User: The target is a nucleotide-binding universal stress protein of the UspA family, from Alphaproteobacteria.

Target sequence: MYHDILVALDLEDPSDVSHTLPAAIHQTQASGARLHAMTVLPSFGMSIVGQYFPPGYEKDLADKVMRQLKDSVRPHLPEGLDVHFAVGEGNVYEAVLTVARRTNADLIVIGAHRPELKDYLLGPNAARVVRHADTSVLVVRPDE

Starting binder: SDGRRRYTYRYRYVSPDGKTKIDMRIDITVNNDPRRVKMVMRFHVRFQDADGNRFLFHYNFNPPLPPGQRRFTEADVRRAFEDNFRFVLRHLQ

In silico complex, binder last:
């Protein structure tokens, strides 16, 4: 029985909304858990203001991505479910692991994100999450 | 009266070595209108870990009305705040 479930979503990959997120919601309902949904903002040229995120940071790319995350997740949520959101910056698998630790997640749900090449069973981020996670990991594969 | 109350708190922390940073805004809304009794707690957290990675967390808690009660008391609000505040901070520090 899980207590805090973290789903990591690539908002540019439709299979995460269509398959990964529903799988996480199913596990959350089955366990009576809290759901944490996250995405990662690539660390590419974000401006450094040089201090603690000042007032007005909503103009920031991170705030826009947080809104996108909420808009992608909320239509799928059952009523009354406690849901928390996170946006990490930088390396994808490290951000997922950090958020899992900082939210006390005991299950991580991620998409397989397999490359077109059939030699790989998992995409590189999913493989690294599985290798390094301190928790159970559910890797979701689309049926198609 | 409208039966609605709002509480706003700010919490800031920087570790002694300056590497871990937390900036948290907490907004609590309590509606004790008998037909719409509800408490909502929103925590908006900006977190920087010791490696310099930055994270934004948005928590939304909806503490239930205690069984047999028709409204939230001040003690209920304090208890819910303390519980959720500890939950959020326990895993950031």

All structures and binding outcomes here are computed, not measured. What happens when the binder takes D49K and H58E?

Reply: Computed binding goes down sharply. In the starting binder, D49 on strand 3 grazes target T98 and R102. H58 on strand 4 rests against target M66 and K70, hydrogen-bonds to K70 and pairs backbones with F85. The variant cannot be placed reliably on the target, so neither edit can be singled out.

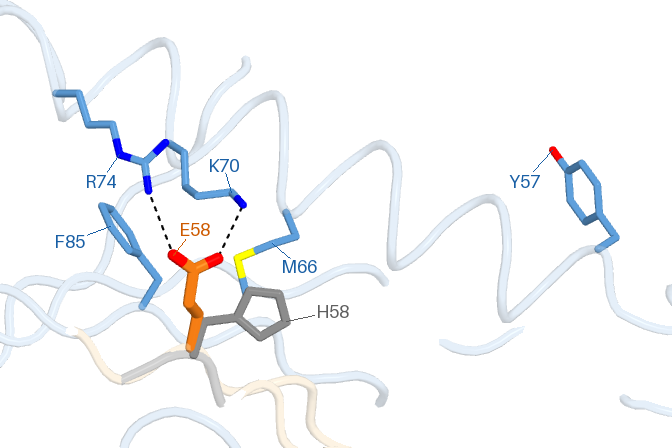
H58E is shown with the old side chain gray, the new one orange, and target residues including M66, K70 and F85 blue. The close-ups each come from a single predicted structure, whose polar contacts are dashed; the text follows the consensus of the predictions, so the two can differ.

User: What about Y59H?

Reply: It scores far below the start. Y59, on strand 4, lies against target H84, and with histidine there the model finds no dependable bound arrangement. This suggests that tyrosine's larger ring or its hydroxyl matters here.

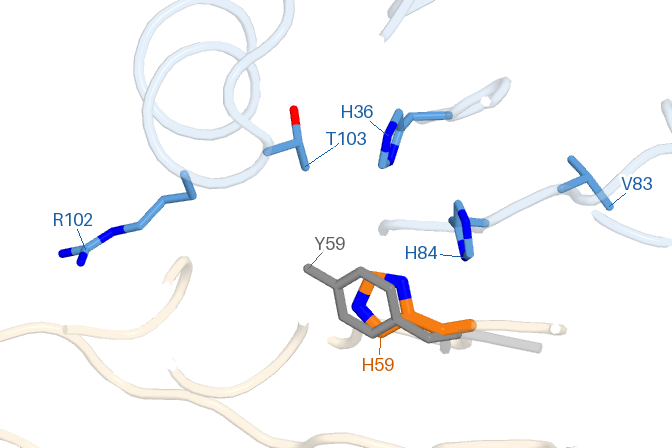
Y59H is shown near target H36, H84 and T103.

User: And D23E with Y59Q?

Reply: This variant is much less likely to bind, by the model. D23, on strand 2, has no consistent target partner, while Y59Q removes the ring that meets target H84. Placement is again uncertain. Losing tyrosine is the likelier cause, though D23E may contribute.

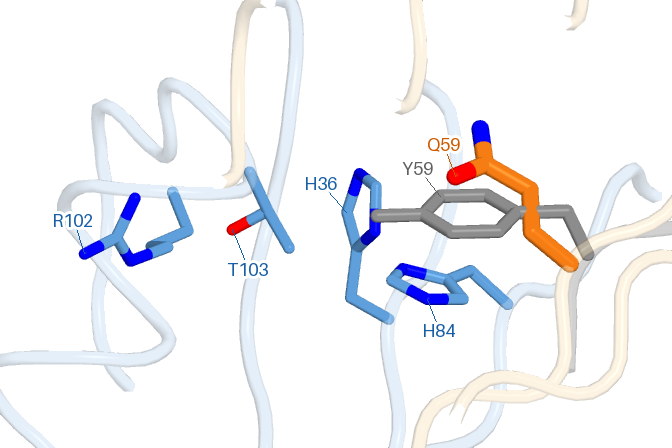
Y59Q appears with target H36, H84, R102 and T103.

User: How do N60E and F87Y fare?

Reply: Together they far outperform the start in silico, and both carry forward in the running best. On strand 4, N60's backbone hydrogen bond to target H84 gives way to a salt bridge from E60 to target R74. On helix 1, Y87 keeps the ring contact with target R34 and adds a hydrogen bond to target D4, while binder L92 loses its backbone bond to target R102. Both edits plausibly suit their charged neighbors, but their contributions cannot be separated here.

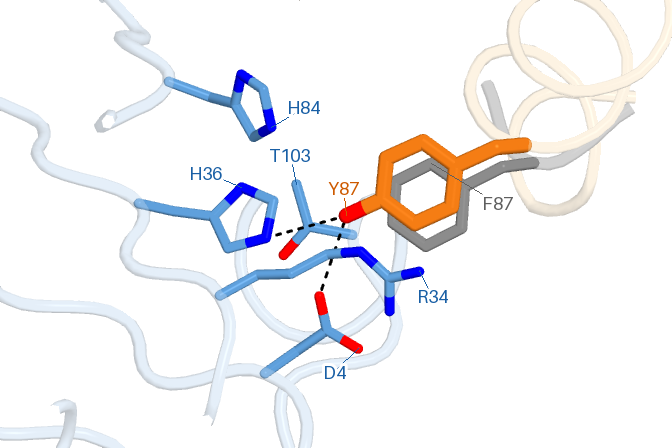
F87Y is drawn beside target D4, R34 and H36.

User: What do F61Y and Y87L do?

Reply: They are expected to hurt, so the running best stays. Position 61, on strand 4, shifts from target H84 to D82. Leucine at 87 cannot keep the hydrogen bond to target D4 and only brushes R34, and binder F57 loses contact with target V99. Either edit could be responsible.

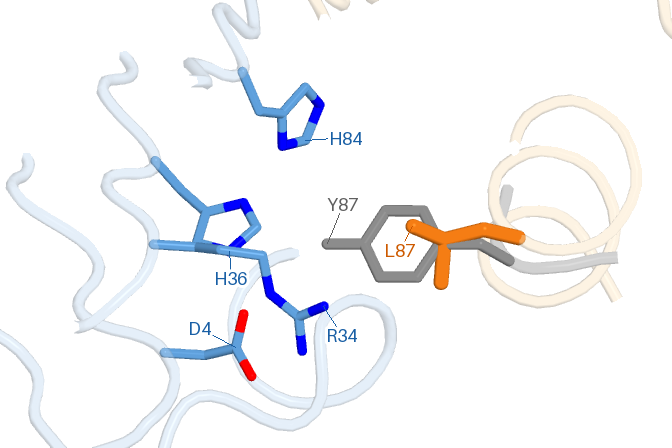
Y87L is shown among target D4, R34, H36 and H84.

User: Suppose the edits are N62E and H91D?

Reply: Computed binding drops far below that of the running best. Loop residue N62 hydrogen-bonds to target D82, whereas E62 finds no lasting partner, perhaps because the two acids repel. On helix 1, D91 retains histidine's packing and backbone bond with target R102, although its added charge could also be costly.

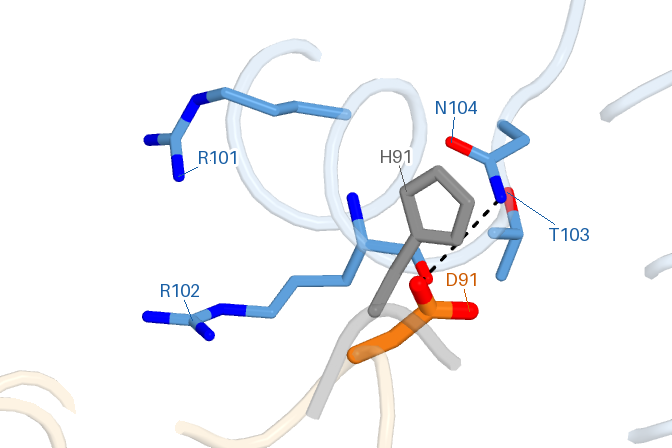
H91D appears alongside target R101, R102, T103 and N104.

User: How does L56H compare?

Reply: It underperforms the running best in silico. L56, on strand 4, nestles against target A62 and M66. Histidine keeps the A62 contact and the backbone pairing with target V87, and adds a hydrogen bond to target E89, but loses M66. The polar bond apparently does not repay the lost hydrophobic packing.

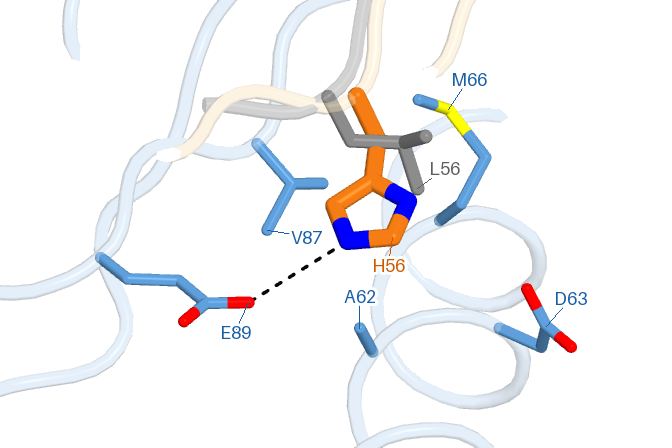
L56H is drawn with target A62, M66, V87 and E89.

User: What about F61Y with H91R?

Reply: The pair scores far below the running best. Y61 still meets target H84, and R91 keeps the contacts with target R102 while also reaching N104. Binder Y87 and L92 even gain hydrogen bonds to target R34 and R102, respectively. These contacts do not explain the drop.

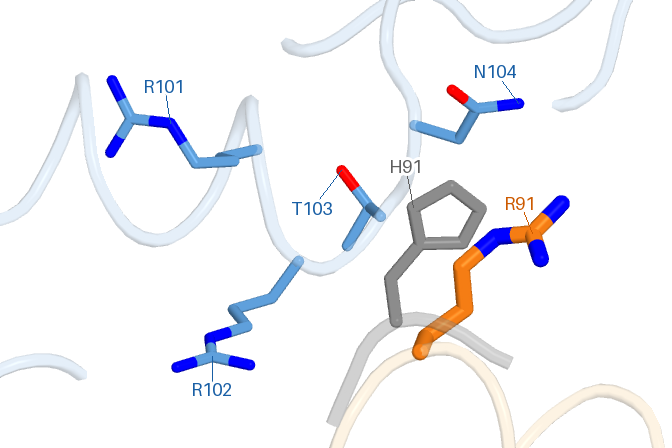
H91R is shown near target R101, R102, T103 and N104.

User: What does F57E do?

Reply: Computed binding goes up, and F57E joins the running best. F57, on strand 4, lies against target A86 and V99. Glutamate gives up V99 but keeps A86, contacts and hydrogen-bonds to target H84, and forms a salt bridge with target R102. Binder Y59 also gains a hydrogen bond to target H84, and binder L56 now touches target D63. The carboxylate seems to use polar partners that phenylalanine leaves unengaged.

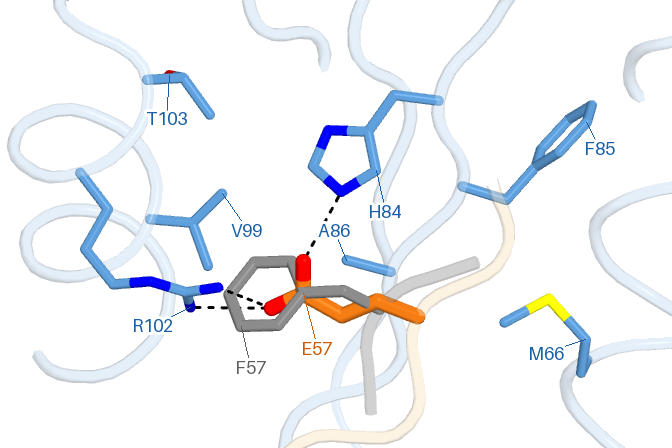
F57E appears among target H84, A86, V99 and R102.

User: And Y87F?

Reply: It scores about level with the running best, which keeps Y87. Tyrosine now hydrogen-bonds to target R34, and phenylalanine loses that bond while still leaning on R34. The hydroxyl appears dispensable in this design.

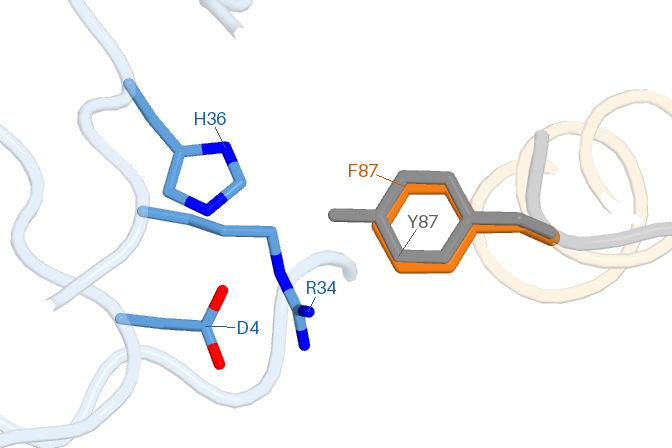
Y87F is drawn next to target D4, R34 and H36.

User: What comes of R46F and H58L?

Reply: Computed binding hardly moves, and neither edit is kept. On strand 3, position 46 trades a salt bridge with target D63 for packing against target Y52 and F53. L58 loses the hydrogen bond to target K70, keeps histidine's other contacts and adds packing against target F85. Nonpolar gains may offset the polar losses.

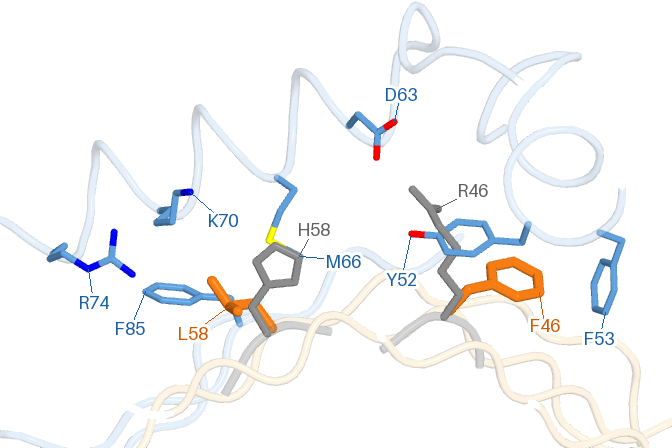
H58L and R46F are shown with target Y52, F53, D63, M66, K70 and F85.

User: How about D49P with E57T?

Reply: These are expected to hurt badly. T57 retains target A86 but loses H84 and the R102 salt bridge, while position 49 still only skims the target. Binder N53 gains contacts with target E89, but binder L56 leaves target D63, and binder N62 and H91 lose hydrogen bonds to target D82 and R102. Losing glutamate's partners could explain the result, as could proline distorting strand 3.

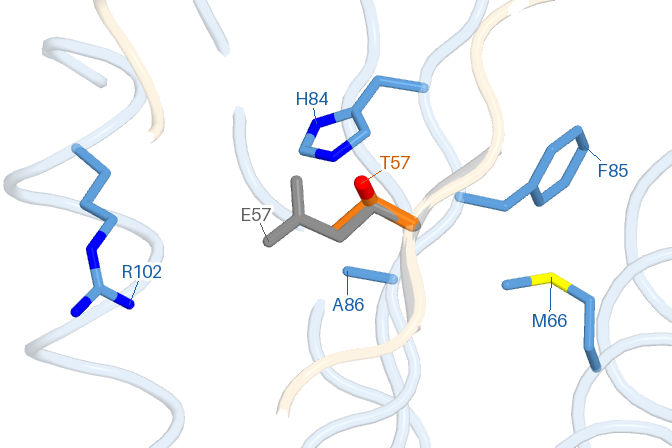
E57T appears near target H84, A86 and R102.

User: What happens with F55I?

Reply: The variant is far less likely to bind than the running best, by the model. F55, on strand 4, covers target G88, T98 and V99, whereas isoleucine makes only glancing contact with A86, V87 and R102. Its binder neighbors loosen too: R54 loses backbone pairing with target E89, and L56 and E57 part from target D63 and A86. A broad ring probably helps seat this stretch of strand.

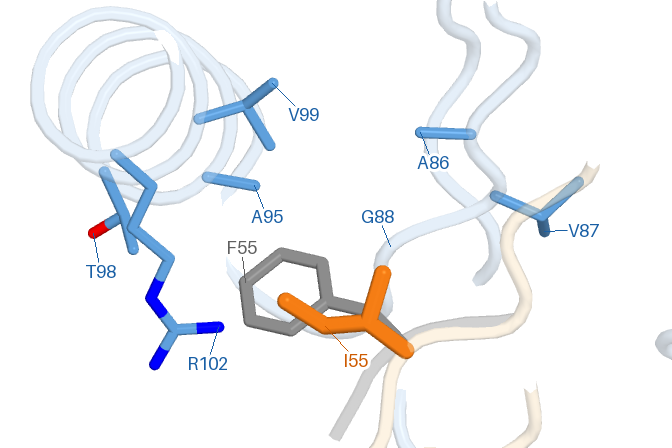
F55I is drawn among target G88, T98, V99 and R102.

User: And E60S with Y87V?

Reply: They perform about as well as the running best in silico and are not adopted. S60 keeps backbone pairing with target V83 but loses the R74 salt bridge. V87 has no persistent target contact, and binder N62 loses its bond to the backbone of target G80. The earlier gain from editing 60 and 87 makes this surprising; their side chains may matter less once E57 is present.

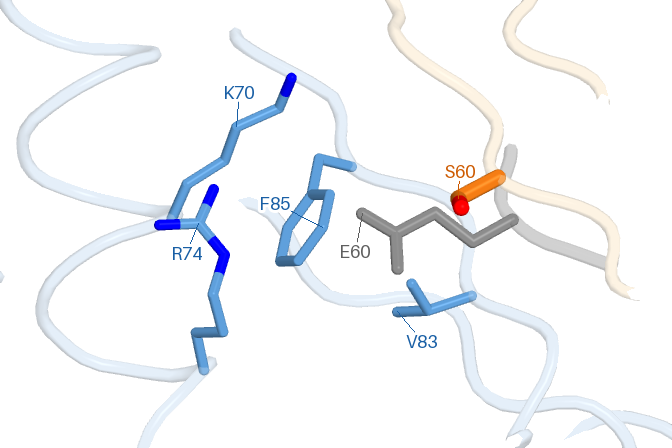
E60S is shown beside target K70, R74, V83 and F85.

User: What do F55W and F61I give?

Reply: Computed binding holds roughly steady, so the running best stands. W55 covers target G88, T98 and V99 and extends to A95 and R102, while I61 meets target D82 as phenylalanine does. This fits a preference for an aromatic ring at 55, with no evident reward for extra size.

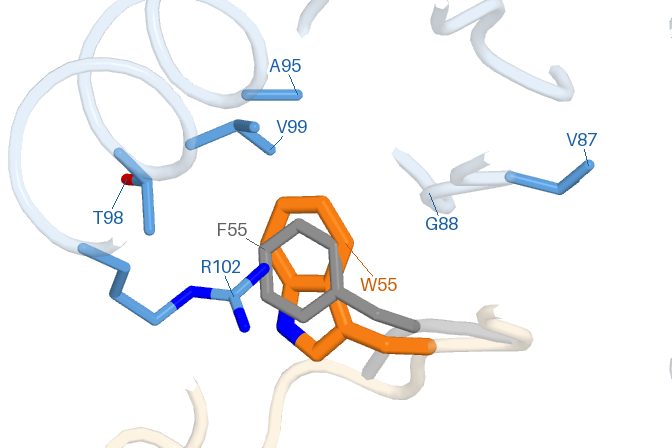
F55W appears with target G88, A95, T98, V99 and R102.

User: How does E60I do?

Reply: It is expected to make little difference, and E60 stays. Isoleucine preserves backbone pairing with target V83 and replaces the R74 salt bridge with packing against V83 and F85. Binder H58 loses its packing against target K70. The backbone bond, shared by glutamate, serine and isoleucine, may be what counts here.

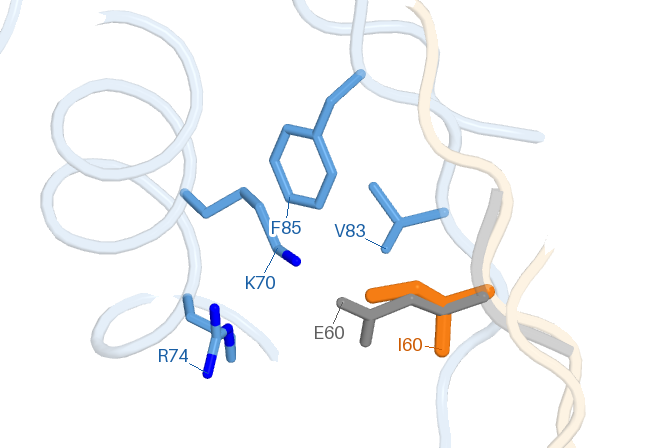
E60I is drawn near target K70, R74, V83 and F85.

User: What about V37P with H58E?

Reply: The variant scores about even with the running best and does not replace it. Loop position 37 has no regular target contact before or after. E58 keeps the packing against target M66 and K70 and the backbone pairing with F85, with a salt bridge to K70 replacing the hydrogen bond. This tolerance casts suspicion on D49K in the first variant, although the surrounding design differs.

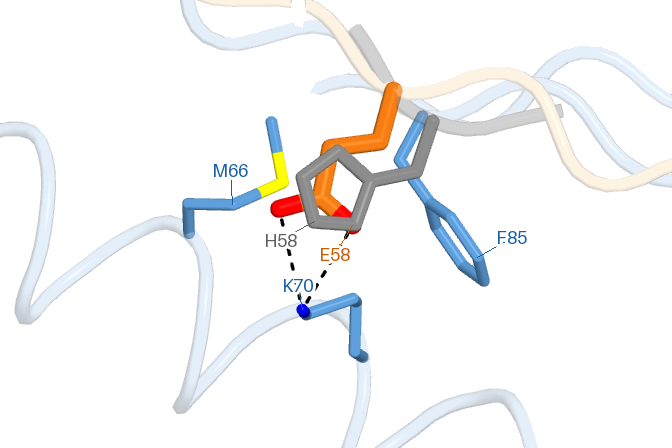
H58E is shown with target M66, K70 and F85.

User: And H58F?

Reply: It is about as likely to bind, by the model, so H58 remains. Phenylalanine keeps the same packing and backbone pairing, swapping the hydrogen bond to target K70 for side-chain contact with target F85. Binder E57 loses its packing against target H84. Position 58 seems to accept varied chemistry that lies along target M66 and K70.

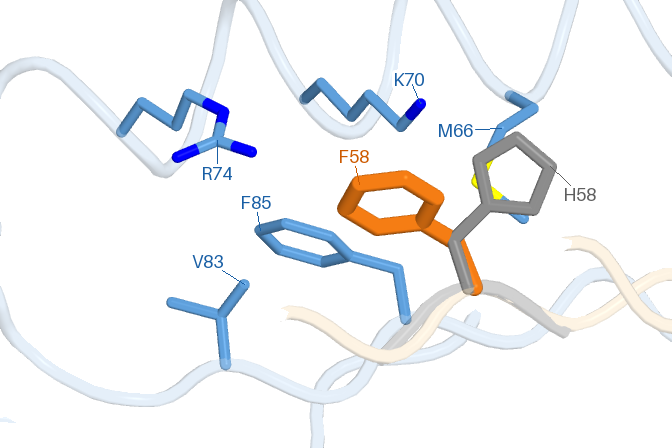
H58F appears beside target M66, K70, V83 and F85.

User: Which design is best overall, and what does this target want?

Reply: The best design carries F57E, N60E and F87Y. Its computed binding is far above the start, and its interface is predicted with confidence.

Final binder: SDGRRRYTYRYRYVSPDGKTKIDMRIDITVNNDPRRVKMVMRFHVRFQDADGNRFLEHYEFNPPLPPGQRRFTEADVRRAFEDNFRYVLRHLQ

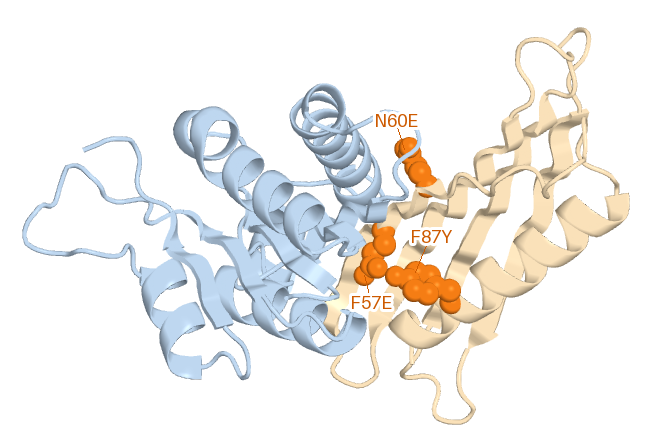
The whole final complex shows the target in pale blue and the binder in pale orange, with side chains that differ from the start as orange spheres.

The predictions favor a binder whose strand 4 pairs with the target's strand, joining binder positions 54, 56, 58 and 60 to the backbones of target E89, V87, F85 and V83. Along it, they favor an aromatic ring at 55 over target G88, T98 and V99, a hydrophobic leucine at 56 against target M66, glutamate at 57 reaching target H84 and R102, and tyrosine at 59 beside target H84.

With those in place, binder 58 tolerates histidine, leucine, glutamate or phenylalanine, 60 tolerates glutamate, serine or isoleucine, and 87 tolerates tyrosine, phenylalanine or valine.

The predictions most directly disfavor F55I, L56H and Y59H. They also suggest caution with D49K, D49P, E57T, Y59Q, F61Y, N62E, Y87L and charged replacements for H91, though each of these appears only alongside another edit.